Scientist: The target is restriction endonuclease subunit S from Enterobacteriaceae: MSCRYLKIEDFCSTGSGGTPSRAKPEYYEGGDIPWIKSGDLKDSKIYEANEYITAAGLENSSAKIVEKDSILIAMYGATVGRLAILGINAATNQAICNIRPEKTIAD

The starting nanobody, numbered sequentially rather than by an antibody scheme, is: QLQLVESGGGLVQAGGSLRLSCTASGSYFIMGWFRQGPGKEREFVAVIVTSDGITYYVDSVKGRFTISRDNAKNTLYLQMNSLKSEDTAVYYCAAYEYSDDKLYTYWGKGTRVTVSS

Colleague: All structures and binding effects here are computed predictions, not measurements.

Scientist: In what direction, if any, would I30L/Y96W/E97T move binding?

Colleague: Upward, by prediction, so this becomes the working design. Binder L30 keeps isoleucine's contact with target I71. W96 still rests on target L83 but loses tyrosine's hydrogen bond to the G81 backbone, and position 97 has no steady contact either way. Elsewhere, binder Y98 reaches target I105 and binder D101 forms a backbone hydrogen bond with target K45, which may explain the gain.

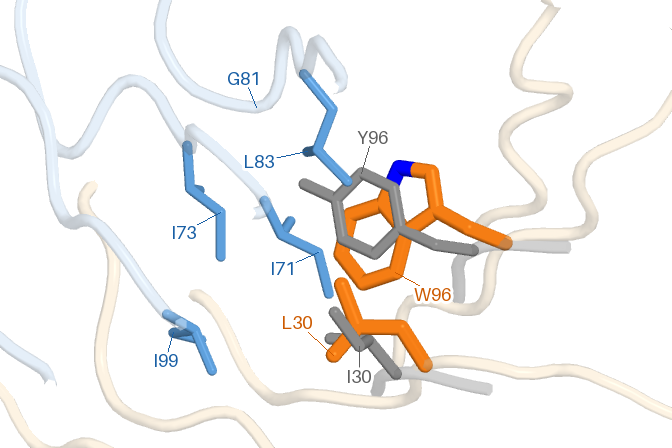
I30L/Y96W near target I71, G81 and L83, with old side chains gray, new ones orange and target residues blue. Each close-up shows one of several predicted models, with close polar atoms joined by dashes; the text goes by what most predictions agree on, which may be fewer bonds.

Scientist: What would you expect V47I/T55S to do to binding strength?

Colleague: Probably weaken it, the predictions say. Binder I47 meets target I73 and I99 as valine does, while position 55 only grazes the target. Binder Y56 loses target T14, but the contacts offer little other explanation.

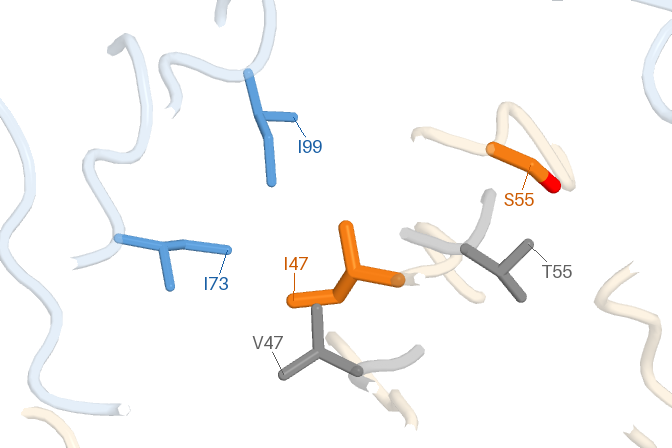
V47I/T55S with target I73 and I99.

Scientist: Would F29V/V47M/Y56H help or hurt the interaction?

Colleague: Hurt it badly, as modelled. The small V29 loses phenylalanine's contacts with target I71 and I105. H56 touches only target C12, where tyrosine covers T14, G15, C97 and I99. M47 keeps the same partners, so lost aromatic packing seems the likelier cause.

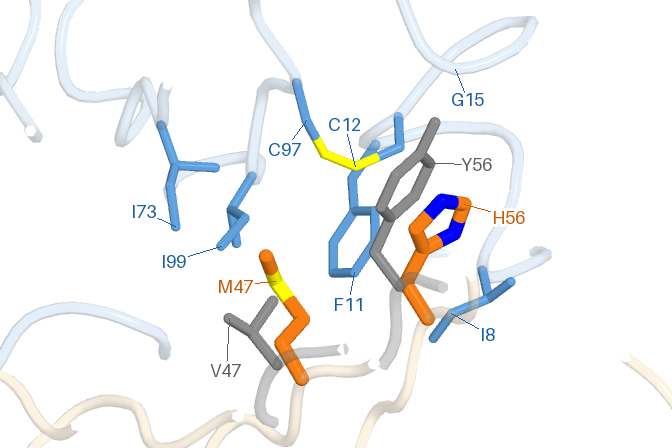
Y56H/V47M near target C12, I73, C97 and I99.

Scientist: Would V49Y/T105S be a stronger or a weaker candidate?

Colleague: Stronger, by prediction, and both mutations join the working design. Binder V49 barely reaches the target, whereas tyrosine lies against target I71, I99, R100 and E102 and hydrogen-bonds to the R100 backbone. S105 gives up only a faint contact with target D43. The tyrosine plausibly fills unused space, though its effect isn't isolated.

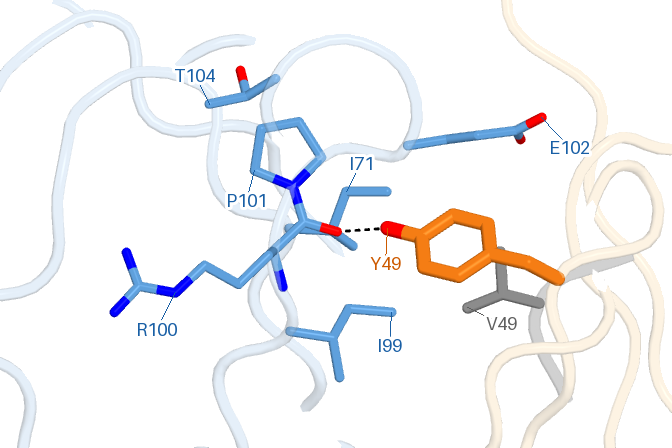
V49Y among target I71, I99, R100 and E102.

Scientist: How does binding shift, if at all, with Y49W/K102H?

Colleague: Predicted binding shifts sharply downward. W49 keeps target I71 and I99 but loses R100 and E102, including the hydrogen bond. Binder H102 bonds to the backbone of target D43, which lysine only brushes, but that apparently cannot compensate.

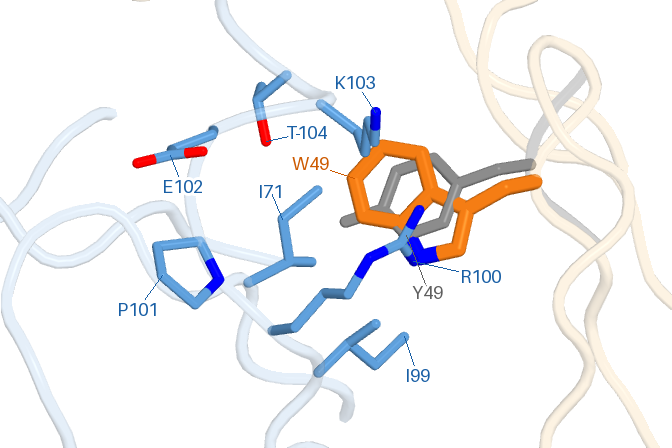
Y49W among target I71, I99, R100 and E102.

Scientist: How would you describe the impact of T55A/L103F?

Colleague: Positive, in the predictions, so the working design takes both. F103 keeps leucine's backbone hydrogen bond with target D43 and its packing on D43, L83, A84 and I85, and also reaches I71. A larger nonpolar side chain seems to suit this greasy patch. A55 sheds only marginal contacts. Binder W96 also gains a bond to the target G81 backbone, while binder D101 lets go of target K45.

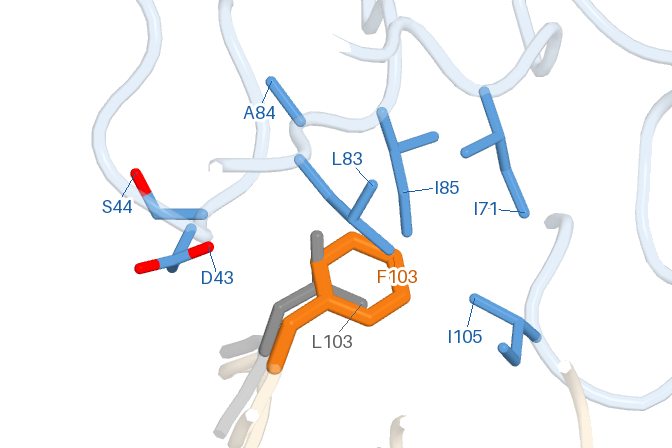
L103F beside target D43, I71, L83 and I85.

Scientist: Which way, if any, would Y49W/W96F move binding?

Colleague: Far downward, as computed. W49 packs broadly but lacks tyrosine's bond to the target R100 backbone. F96 stays on target L83 but, having no side-chain donor, loses the bond to G81. Packing alone seems not to replace these bonds.

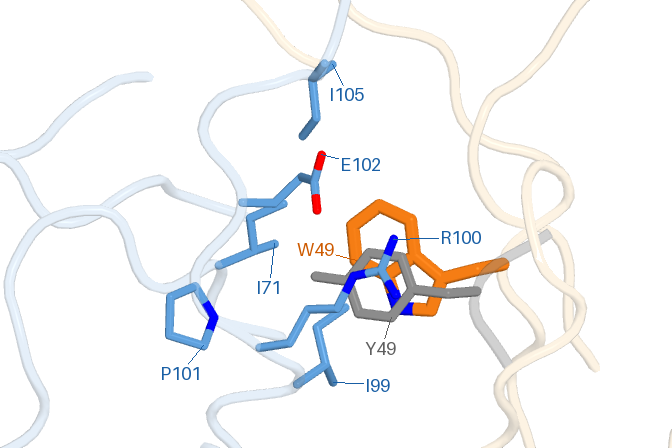
Y49W near target I71, I99, R100 and E102.

Scientist: What would you expect from L30D/I54V?

Colleague: Much weaker predicted binding. In the working design, L30 rests on target I99 and I54 skims target R100. The mutant has no reliable bound arrangement, so its contacts can't be read. A charge beside nonpolar surface could be costly, but that is an inference.

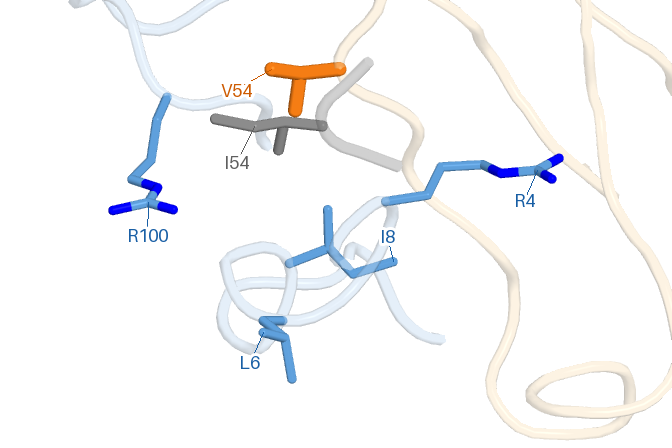
I54V with target R4, L6, I8 and R100.

Scientist: Would F29I/A55D/F103Y help or hurt?

Colleague: Hurt considerably, by prediction. I29 loses phenylalanine's contacts with target I71 and I105, and Y103 keeps its backbone bond but loses target I71 and A84. D55 replaces an uninvolved alanine with a negative charge near target E9. Both poorer packing and repulsion may contribute.

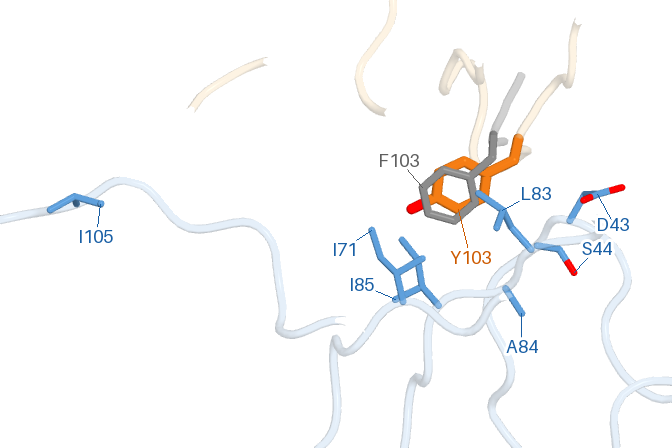
F103Y beside target D43, I71, A84 and I85.

Scientist: Is Y49V/F103I a stronger or a weaker candidate?

Colleague: Weaker, the predictions suggest. V49 loses tyrosine's packing and its bond to target R100, while I103 falls short of target I71. The binder shifts, breaking the salt bridge from its D52 to target R100 and the bond from its W96 to target G81.

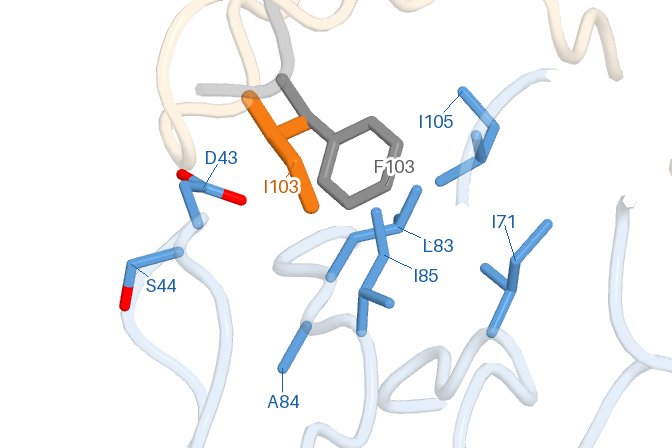
F103I beside target D43, I71, L83 and I85.

Scientist: Does binding shift with G53Y/Y56F/F103L?

Colleague: It shifts downward, as modelled. Binder Y56 in the working design packs against target C12 and I99 and bonds to the R100 backbone. F56, lacking the hydroxyl, loses that bond and trades C12 for target D10. L103 loses target I71, and Y53 finds no steady partner. The binder again moves and loses its D52 salt bridge.

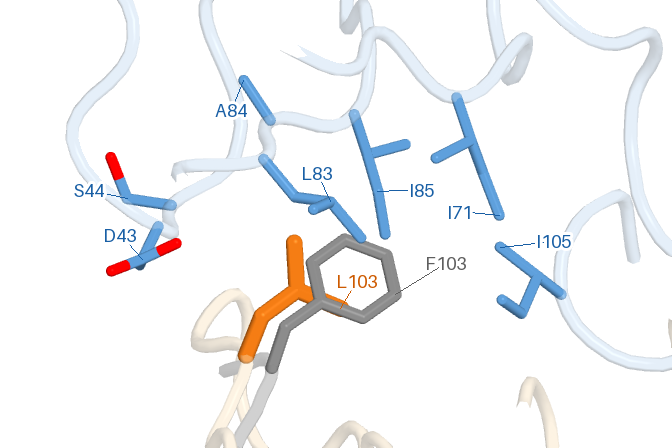
F103L near target D43, I71, L83 and I85.

Scientist: What is the impact of I54M/Y56L?

Colleague: Strongly negative, by prediction. M54 sits more fully on target R100 than isoleucine does, and L56 retains target C12 and I99. But binder positions 56 and 49 both lose their bonds to the R100 backbone, which may matter more than the added packing.

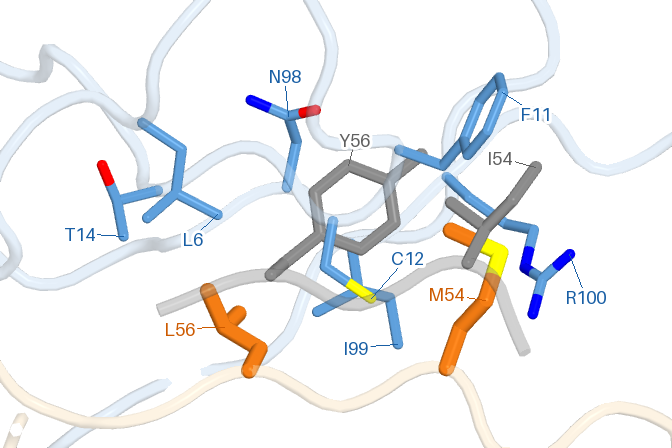
Y56L/I54M near target C12, I99 and R100.

Scientist: In what direction would S51R/D52E move binding?

Colleague: Downward, as computed. R51, like serine, hardly touches the target. E52 keeps aspartate's charge but loses the salt bridge with target R100 and lies against target E102, another acid. The extra length seems to misplace the charge.

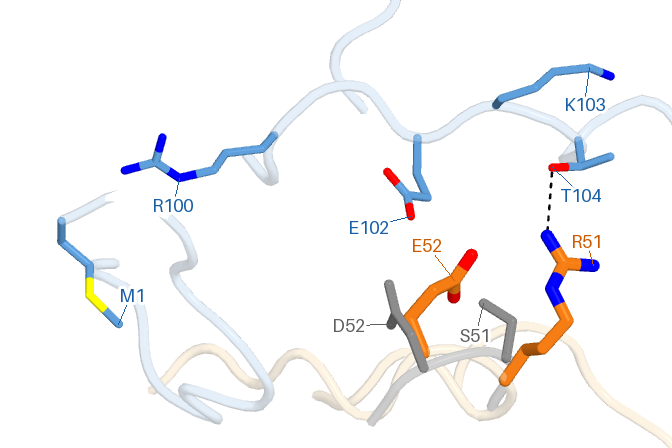
D52E/S51R near target R100, E102 and T104.

Scientist: What should D52E/Y56I do to binding strength?

Colleague: It is expected to weaken it greatly. E52 again loses the salt bridge. I56 contacts target F11, C12 and I99 but cannot make tyrosine's bond to R100. The binder repositions, and its Y49 also comes away from target R100.

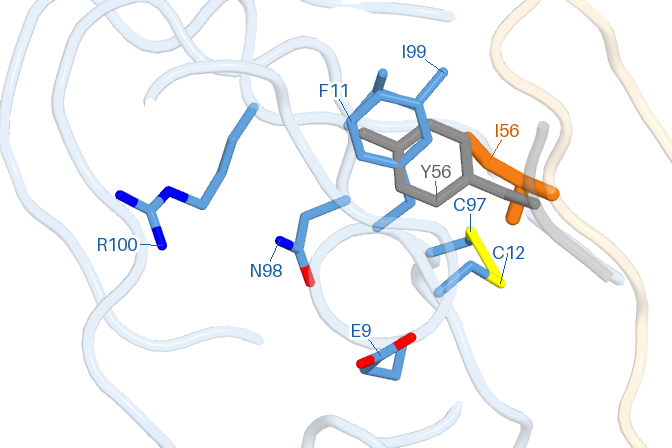
Y56I among target F11, C12, I99 and R100.

Scientist: Would Y49V/I54R/W96Y help or hurt?

Colleague: Hurt a great deal, in the predictions. R54 gains a salt bridge with target D10 and a bond to the R100 backbone, and Y96 preserves tryptophan's contacts. Yet V49 only brushes target I99, the binder shifts, and its positions 49, 52 and 56 all lose their polar links to target R100. Those losses apparently outweigh the gains.

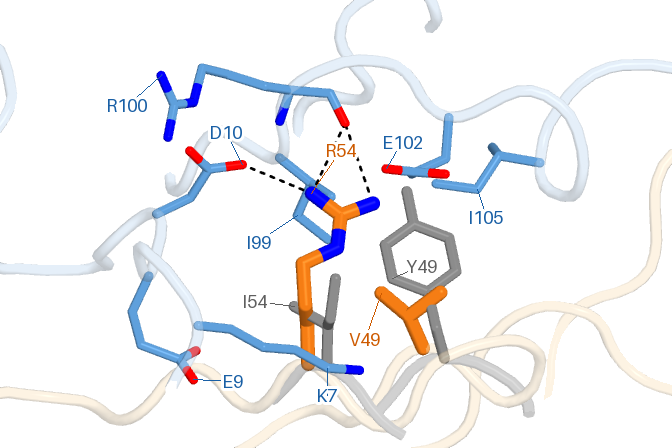
I54R/Y49V near target D10, I99 and R100.

Scientist: Would D52E/I54M/Y56D be stronger or weaker?

Colleague: Far weaker, by prediction. E52 loses the salt bridge, M54 merely grazes target L6, and D56 keeps target C12 but loses I99 and the R100 bond. As the binder shifts, its F29, L30 and F44 also lose nonpolar contacts.

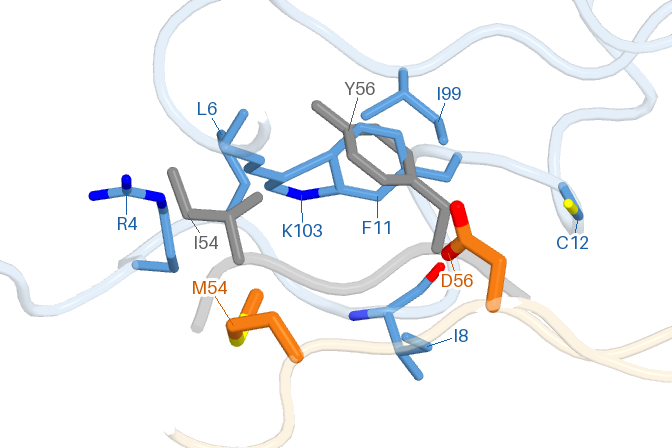
Y56D/I54M near target L6, C12 and I99.

Scientist: Which design comes out best overall?

Colleague: The working design with I30L/V49Y/T55A/Y96W/E97T/L103F/T105S, predicted to bind far better than the start, with a confidently modelled interface: QLQLVESGGGLVQAGGSLRLSCTASGSYFLMGWFRQGPGKEREFVAVIYTSDGIAYYVDSVKGRFTISRDNAKNTLYLQMNSLKSEDTAVYYCAAWTYSDDKFYSYWGKGTRVTVSS

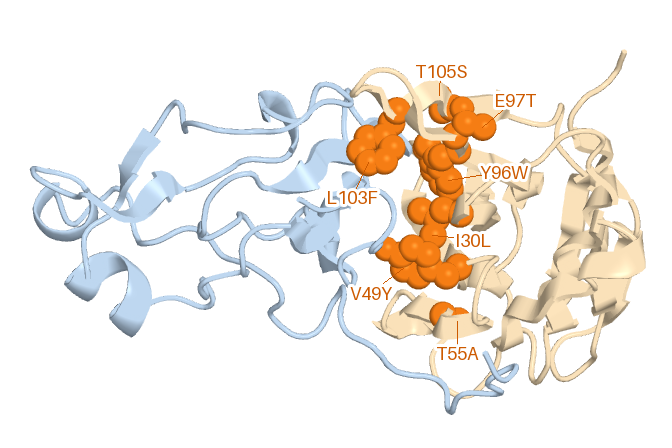
The final complex, with the target pale blue, the binder pale orange and side chains that differ from the start as orange spheres.

Scientist: What does this target want from a binder?

Colleague: Mutations come in groups, so individual roles are inferred. Around target I99 and R100, the predictions favor binder tyrosines at 49 and 56, which both pack and bond to the backbone, plus a short acid, D52, for the salt bridge. On the target's nonpolar strands, they favor binder F29 and F103 against I71, and W96 against L83 with a bond to G81. Binder L30, F34, F44, V47 and Y98 extend the packing, while F44 and F103 pair backbones with target M75 and D43, respectively.

The predictions disfavor shrinking the aromatics at binder 29, 49, 56 and 103, tryptophan at 49, tyrosine at 103, glutamate at 52, and acids at 30, 55 or 56.